Nanobody variants against a TrmB domain protein

The surface covered by this nanobody lay on a transcription regulator TrmB N-terminal domain-containing protein from Bacillota. It comprised an extended, largely acidic N-terminal strand, the helix that followed it, and the end of the C-terminal helix with its tail.

Target sequence: METEKDVSLNRLEFMILDTLNYGKCLDQYHSMTITELMEQNEGAALGIRGTVYRKLKKLVKAGYIAKGCIDNHADTFYLLNKGVAVVKGEEK

Starting nanobody: EVQLVESGGGLVQPGRSLTLSCAASGFPVSINRMGWYRQAPGKQRELVALILGDNPDYADSVKGRFTISRDNAKNSIYLQMNSLRPEDTALYYCAKLDHKFVDDTLRIKYYWGQGTQVTVSS

Here is the predicted structure of the unmutated complex.
Amino acid sequence: METEKDVSLNRLEFMILDTLNYGKCLDQYHSMTITELMEQNEGAALGIRGTVYRKLKKLVKAGYIAKGCIDNHADTFYLLNKGVAVVKGEEK
Amino acid sequence: EVQLVESGGGLVQPGRSLTLSCAASGFPVSINRMGWYRQAPGKQRELVALILGDNPDYADSVKGRFTISRDNAKNSIYLQMNSLRPEDTALYYCAKLDHKFVDDTLRIKYYWGQGTQVTVSS
Repeated sequence: METEKDVSLNRLEFMILDTLNYGKCLDQYHSMTITELMEQNEGAALGIRGTVYRKLKKLVKAGYIAKGCIDNHADTFYLLNKGVAVVKGEEK
Repeated sequence: EVQLVESGGGLVQPGRSLTLSCAASGFPVSINRMGWYRQAPGKQRELVALILGDNPDYADSVKGRFTISRDNAKNSIYLQMNSLRPEDTALYYCAKLDHKFVDDTLRIKYYWGQGTQVTVSS
């Protein structure tokens, strides 16, 4: 049997969510900076930093991720339940 | 053709253990996101465990009690369920998750087995 659902996200946005999930970045104290995100994807590059930051802001506004604790003057990001549901395929 | 066949369900007493198996065909489990979901009567299907490569992930309710594993030679995944509780009673489904991109839209596609019943009861 098969089921499916569509989500208004592109490949880069999904790669960001998947990376945060792999790193267990699930609350404000367990989060990643843009630099950390980009380092985790060396072989599947996320593109340039400005583009990654713009996608992070979109994902925050759409409720997939949130900003975490500041790390050495840099914003950090972690996965919210909406983002977890995309990566883990949880049904609601 | 993707096929998933679960087995190993049954009736067990609380505190006992049970191992579920899922035999996959039509694709290799080794490079695919695989998981176990469960559905209790009157409830929505919920994630129990996922595995991609050597990276397992678990629902909070089963952490420390359940273990997902993979046998690439048998193209199968397993769920070892220890310290079973009545609230673990459900129909357990093996699943394959695909994240596909159609233009700028992510499609999450689920392939389901037919399920194996686990009942934990005195």

Numbering is sequential along each chain and follows no antibody scheme. The binder's CDR3 paired backbone to backbone with the target's N-terminal strand and reached target Phe14 and Val86, while framework and CDR2 residues gathered around target Lys88. All structures and binding outcomes here were computed, not measured. Each step mutated the best design so far, called the reference.

The first step, R33F, replaced a CDR1 arginine that formed a salt bridge with target Asp18. Carrying R33F, the binder was predicted to bind far worse than the reference. The complex could not be modelled reliably. Phenylalanine cannot pair with a carboxylate, so losing the charge partner of Asp18 was the likely cost.

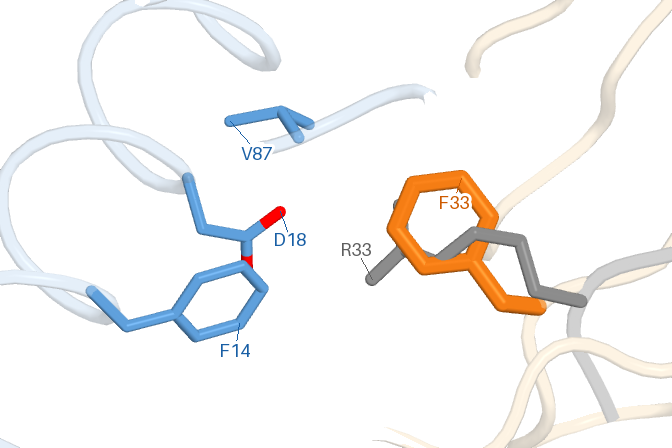
R33F beside target Phe14, Asp18 and Val87, with the old side chain in gray, the new one in orange and target residues in blue. In every panel, a dashed line is a polar contact in that particular model; the text goes by what most predictions agree on, which may be fewer bonds.

D104F changed a CDR3 aspartate that only grazed target Leu9 and Asn10. Relative to the reference, predicted binding remained about the same, and the mutation was not kept. The phenylalanine merely brushed target Val7, Ser8 and Leu9, probably burying too little surface to matter.

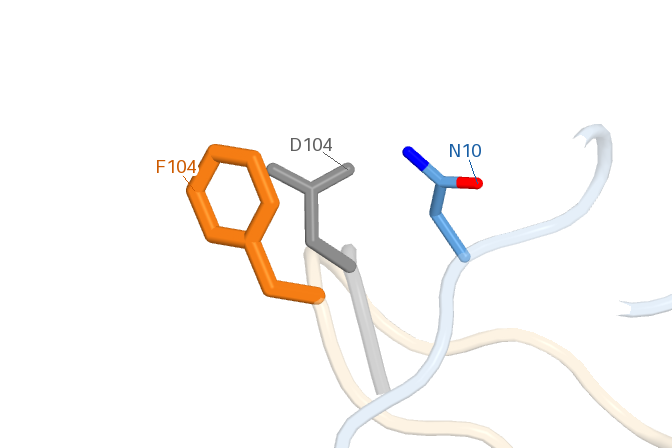
D104F shown with target Asn10.

F101E altered a CDR3 phenylalanine that rested against target Asn10, Arg11 and Phe14. In this variant, computed recognition of the target was far poorer than in the reference. No dependable binding arrangement emerged. Any attraction between glutamate and target Arg11 apparently could not replace the packing of an aromatic ring.

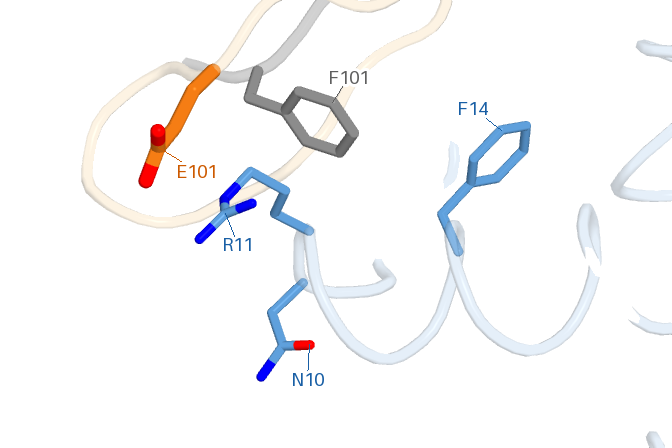
F101E with target Asn10, Arg11 and Phe14.

T105R exchanged a CDR3 threonine that lay against target Asp6. The mutation appeared beneficial to predicted binding, and this variant became the reference. The arginine settled against target Ser8. Nearby, binder Asp104 now touched target Asn10 and hydrogen-bonded to the backbone of target Arg11, while binder Arg107 gained a salt bridge with target Glu4. The benefit may have come from a better-seated loop, helped by added positive charge near an acidic strand.

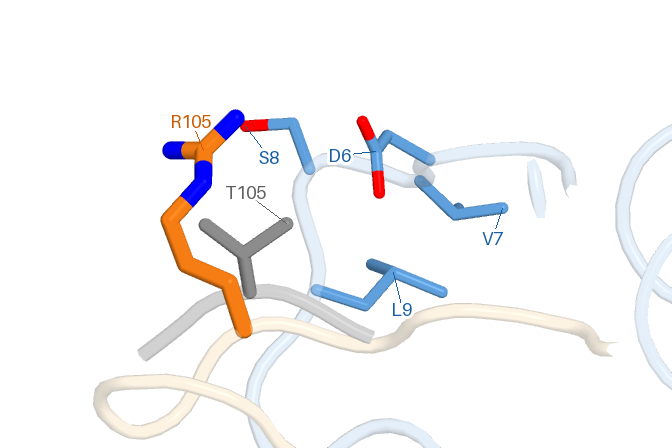
T105R alongside target Asp6, Val7, Ser8 and Leu9.

H99L replaced a CDR3 histidine that contacted target Phe14 and hydrogen-bonded to the backbone of target Val86. With H99L, the design was expected to be a much poorer binder than the reference. Its placement on the target was uncertain. Leucine offers hydrophobic bulk but neither a flat ring nor a side-chain hydrogen bond, and either loss could have mattered.

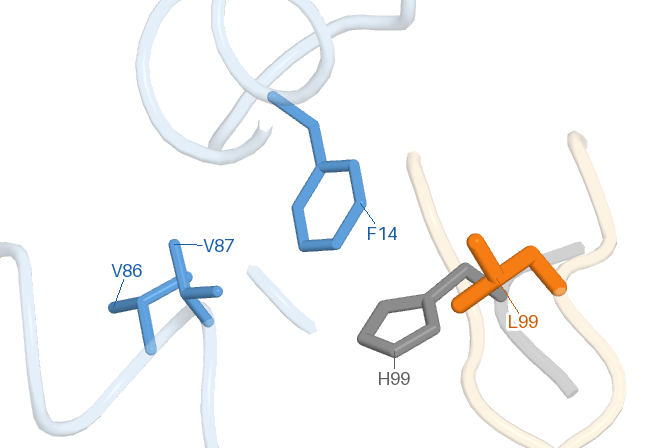
H99L near target Phe14, Val86 and Val87.

H99R put arginine in place of the same histidine between target Phe14 and Val86. The variant's modelled engagement with the target faded sharply, again without a trustworthy structure. Since arginine can donate hydrogen bonds, the two substitutions together suggested a need for histidine's particular combination of compact shape and polarity.

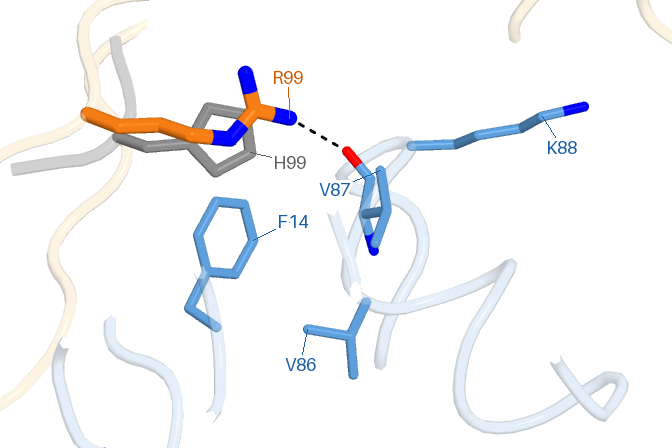
H99R near target Phe14, Val86, Val87 and Lys88.

K109D reversed the charge of a CDR3 lysine that lay against target Glu2 in a salt bridge. Carrying it, the binder was predicted to bind far worse than the reference. The aspartate touched target Met1 and hydrogen-bonded to target Thr3. New backbone bonds joined binder Ile108 to target Glu4 and binder Tyr110 to target Glu2, suggesting that repulsion from the acidic strand had shifted the pairing.

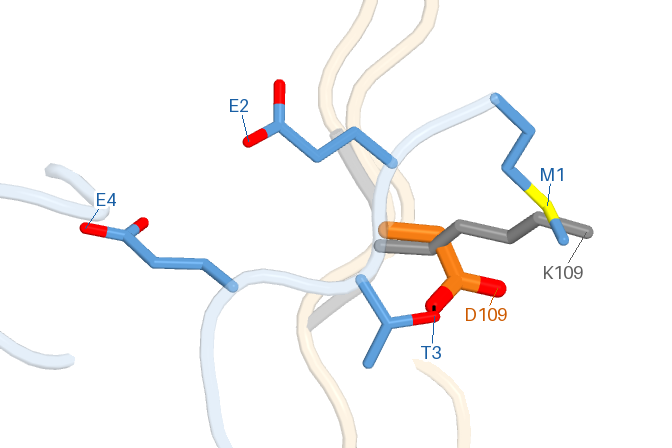
K109D with target Met1, Glu2, Thr3 and Glu4.

L106T changed a CDR3 leucine that shared backbone hydrogen bonds with target Val7 and Leu9 and nestled against both, as well as target Phe14. Relative to the reference, computed binding deteriorated greatly. Threonine kept the backbone pairing and added a hydrogen bond to the Leu9 backbone, but no longer packed against that residue. Among other changes, binder His99 lost its bond to target Val86. A small polar side chain probably filled this hydrophobic site poorly.

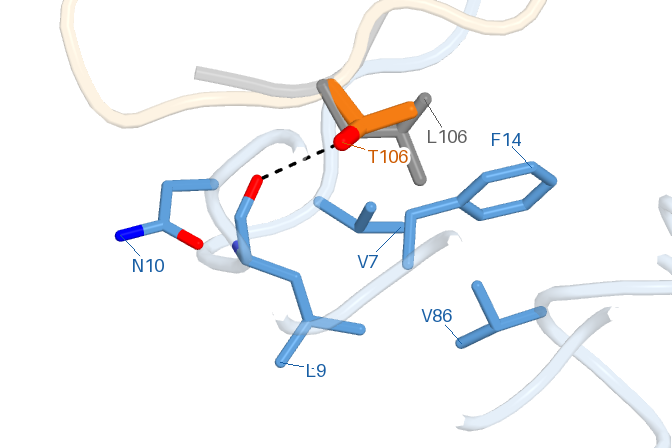
L106T among target Val7, Leu9, Phe14 and Val86.

L106F enlarged the same leucine within the cluster of target Val7, Leu9 and Phe14. In the L106F variant, predicted recognition was much poorer than in the reference. There was no reliable complex to inspect. Taken with the threonine result, this suggested that the site demanded a close fit in size and shape as well as hydrophobicity.

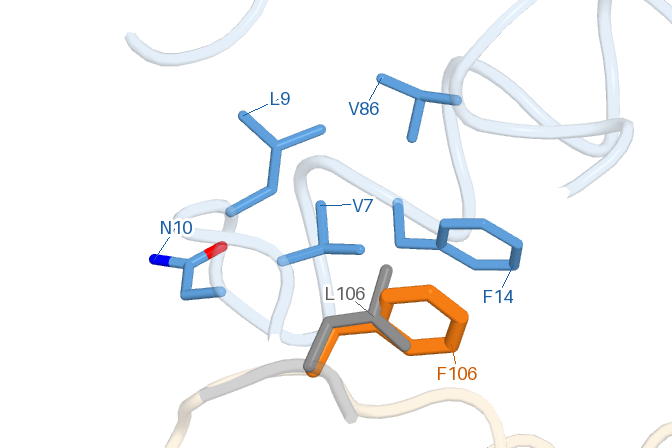
L106F among target Val7, Leu9, Phe14 and Val86.

D104W replaced the aspartate that, since T105R, had contacted target Asn10 and the backbone of target Arg11. It appeared strongly detrimental to modelled binding. Tryptophan only skimmed target Leu9 and Asn10, and the hydrogen bond was gone. Phenylalanine may have been tolerated earlier because the aspartate had no such bond to lose then, although the rings also differ in size.

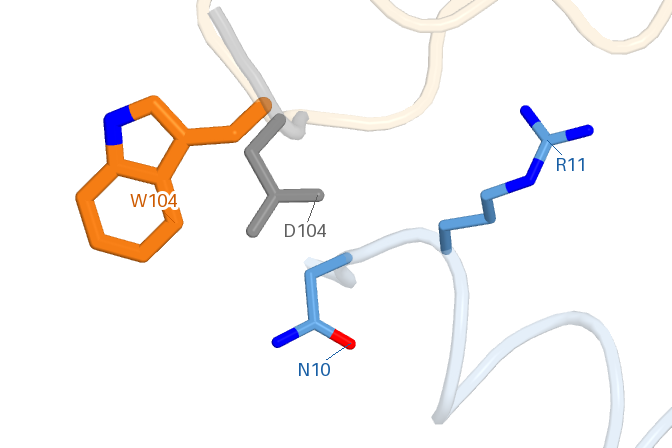
D104W beside target Asn10 and Arg11.

I108K altered a CDR3 isoleucine whose backbone paired with target Lys5 and whose side chain met target Val7 and Val86. With I108K, the design was expected to be a far poorer binder than the reference. It could not be positioned with confidence. Burying a charge between two valines was the probable penalty.

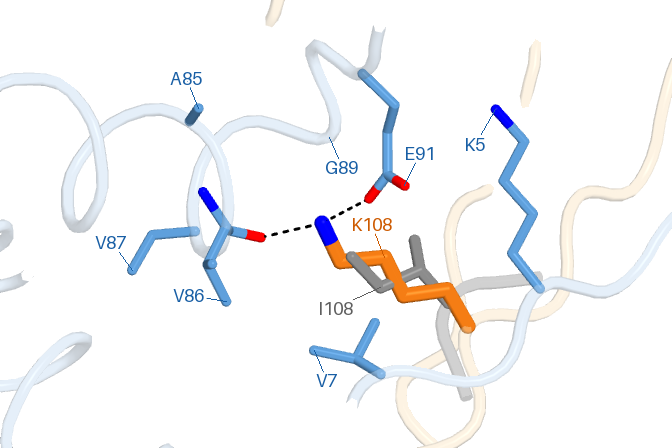
I108K with target Lys5, Val7, Val86 and Gly89.

V102S changed a CDR3 valine that had no consistent contact with the target. The variant's predicted engagement fell steeply. Serine made no lasting contact either, but binder Asp104 lost its hold on target Asn10 and Arg11, and binder Tyr37 its bond to target Gly89, even as binder Leu97 reached target Lys88. The valine may have supported the loop's shape from within the nanobody.

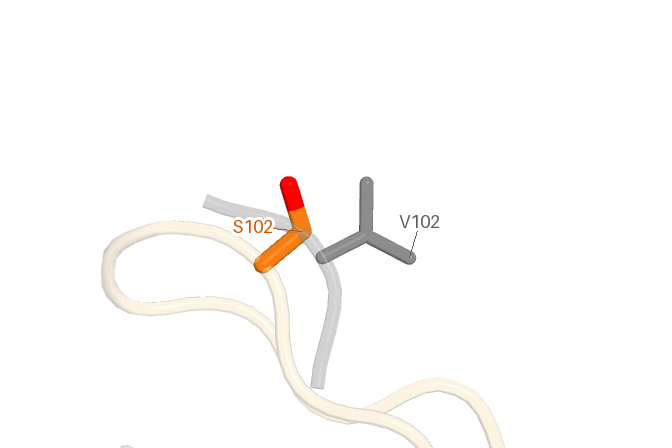
V102S, with no target residue near enough to draw.

Y111K replaced a CDR3 tyrosine that leaned on target Glu2. Carrying Y111K, the binder was computed to bind far worse than the reference, and no convincing complex was obtained. Although lysine complements glutamate in charge, the ring's packing, against the target or within the nanobody, seemingly counted for more.

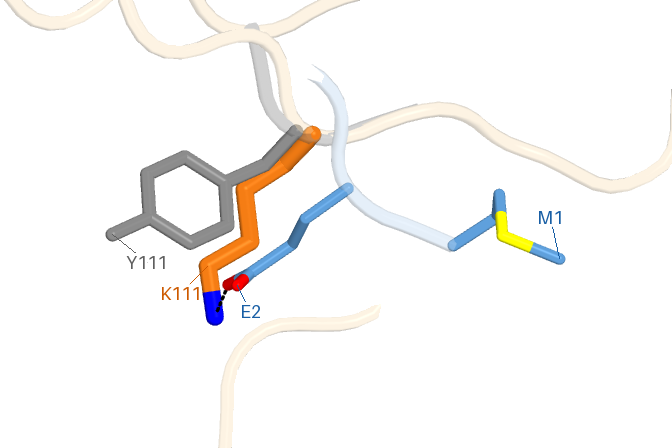
Y111K next to target Met1 and Glu2.

K100I exchanged a CDR3 lysine that made no persistent contact with the target. Relative to the reference, predicted binding improved, and K100I was carried forward with T105R. Isoleucine also stayed off the target, yet binder Leu97, His99 and Tyr110 gained packing against target Lys88, Val87 and Thr3, respectively, while binder Lys109 lost its packing against target Glu2. The effect was presumably indirect, perhaps because a β-branched side chain steadied the loop.

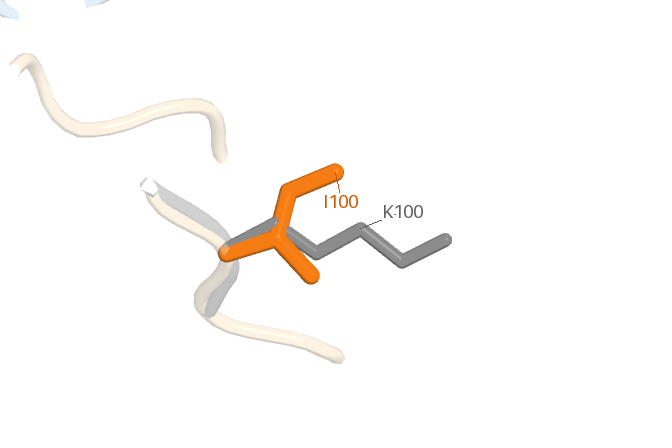
K100I, with no target residue close enough to appear.

I108F placed a ring where isoleucine paired with target Lys5 and touched target Val7 and Val86. In this variant, modelled recognition was far poorer than in the reference. Phenylalanine kept those contacts and added packing against target Lys5 and Gly89. However, binder Tyr37 lost its hydrogen bonds to the backbone of target Lys88 and Gly89, and binder Leu47 came away from that lysine. The extra bulk may have pushed the target's tail off the framework.

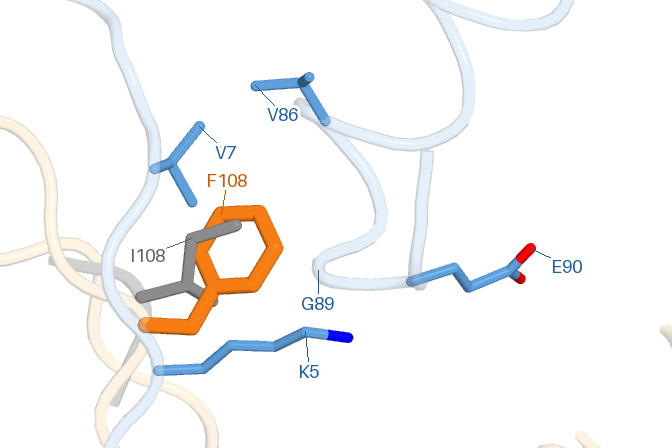
I108F with target Lys5, Val7, Val86 and Gly89.

I108L swapped the same isoleucine, beside target Val7 and Val86, for its isomer. It appeared inconsequential for predicted binding and was not retained. Leucine preserved the backbone pairing and lay against target Lys5 and Val7, though no longer Val86. Set against lysine and phenylalanine, this pointed to a preference for a medium-sized aliphatic side chain.

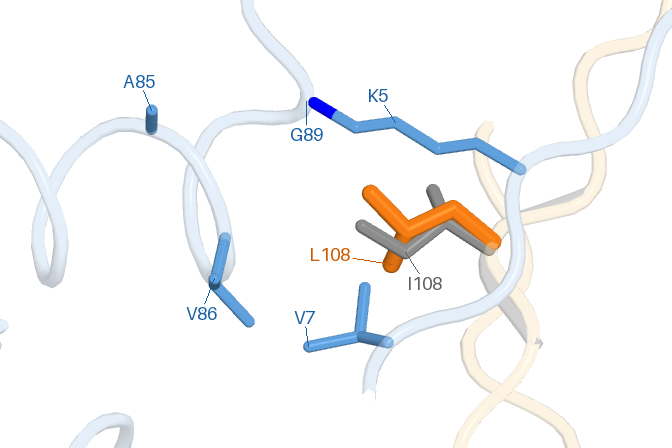
I108L with target Lys5, Val7, Ala85 and Val86.

D104W was then applied to the reference containing K100I, where the aspartate still met target Asn10 and Arg11. The design was expected to be a poorer binder than the reference, though by a smaller margin than before. Tryptophan again made only glancing contact with target Leu9 and Asn10, and binder Tyr37 lost its bond to target Gly89. Removing the aspartate's hydrogen bond remained a plausible cause.

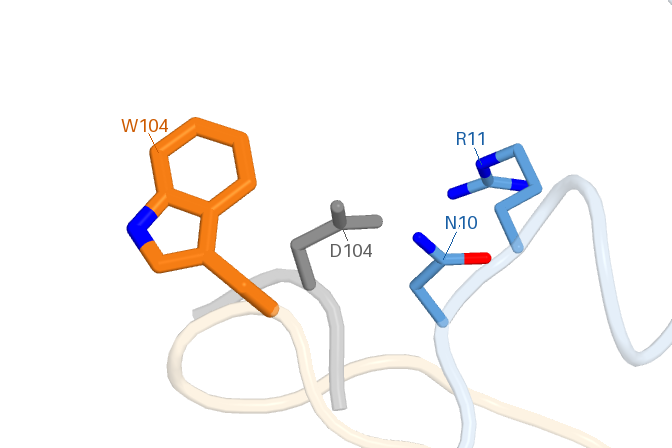
D104W shown with target Asn10 and Arg11.

Y110W enlarged a CDR3 tyrosine that paired with the backbone of target Thr3, contacted target Thr3, Gly89 and Glu91, and hydrogen-bonded to the Gly89 backbone. The variant's computed engagement intensified, and it became the reference. Tryptophan kept those hydrogen bonds and the tail contacts, trading packing at Thr3 for target Glu4 and Lys5. Its broader ring probably bridged strand and tail better, outweighing the lost links from binder Tyr37 to target Lys88 and binder Asp57 to target Lys24.

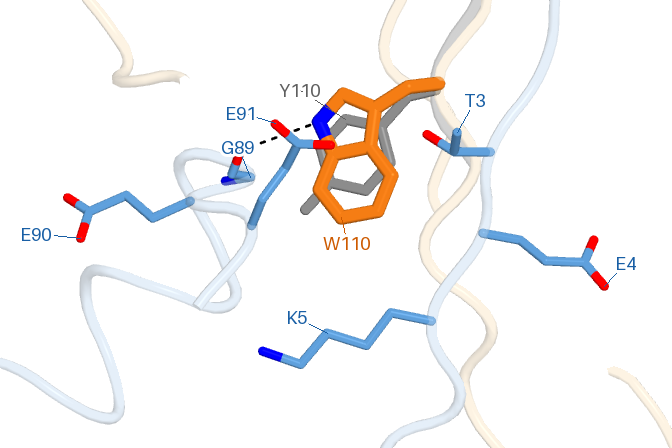
Y110W with target Thr3, Glu4, Lys5, Gly89 and Glu91.

P56L replaced a CDR2 proline that scarcely reached target Lys24. Carrying P56L, the binder was predicted to bind much like the reference, which stayed unchanged. The leucine's backbone hydrogen-bonded to Lys24, and binder Asp57 regained its salt bridge to that lysine. These contacts brought no evident benefit, possibly because water competes for polar groups at an interface's edge.

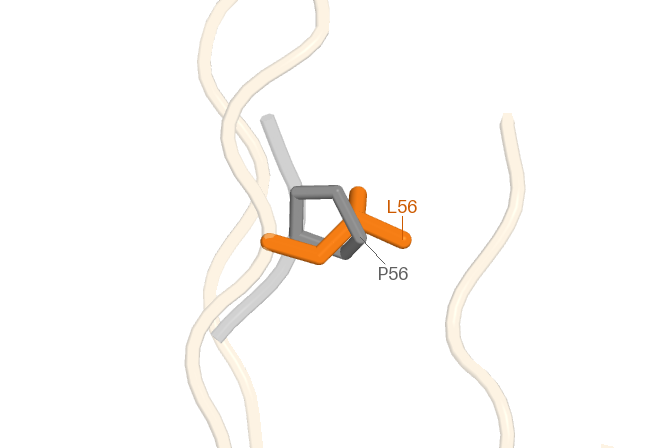
P56L, with no target residue within drawing distance.

The best design overall was T105R+K100I+Y110W. It was predicted to bind far better than the starting nanobody, and its interface was modelled with confidence.

Final sequence: EVQLVESGGGLVQPGRSLTLSCAASGFPVSINRMGWYRQAPGKQRELVALILGDNPDYADSVKGRFTISRDNAKNSIYLQMNSLRPEDTALYYCAKLDHIFVDDRLRIKWYWGQGTQVTVSS

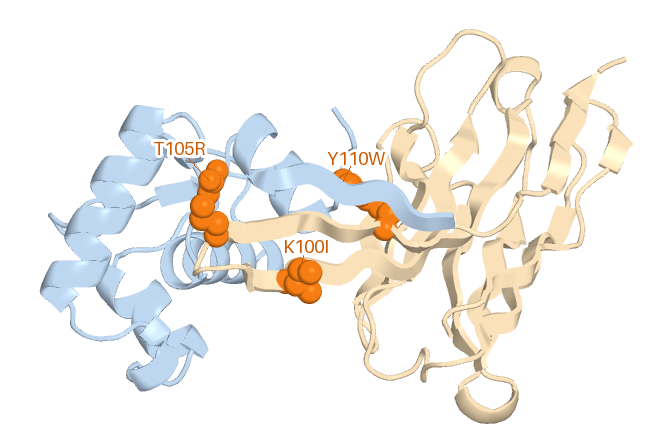
The whole final complex, with the target in pale blue, the binder in pale orange and the side chains of T105R+K100I+Y110W as orange spheres.

The predictions favored a CDR3 that paired with the target's N-terminal strand while also holding its helices and tail. Along that pairing, the binder did best with leucine at 106, isoleucine or leucine at 108, tryptophan at 110 and tyrosine at 111. Binder His99 and Phe101 supplied rings against target Phe14. Positive charge was preferred at binder Arg33 and Lys109, opposite target Asp18 and Glu2, and binder Arg105 went with a loop in which Asp104 reached the target's backbone. Hydrophobic, β-branched residues were favored at binder positions 100 and 102, despite having no steady contact with the target.

The predictions argued against removing or reversing those charge pairs, replacing the rings at 99, 101 or 111 with non-aromatic side chains, and putting tryptophan at 104 once the aspartate was engaged. At 106 and 108, both polar residues and bulky phenylalanine were disfavored, so the hydrophobic sites on this target seemed to want side chains matched to them in size.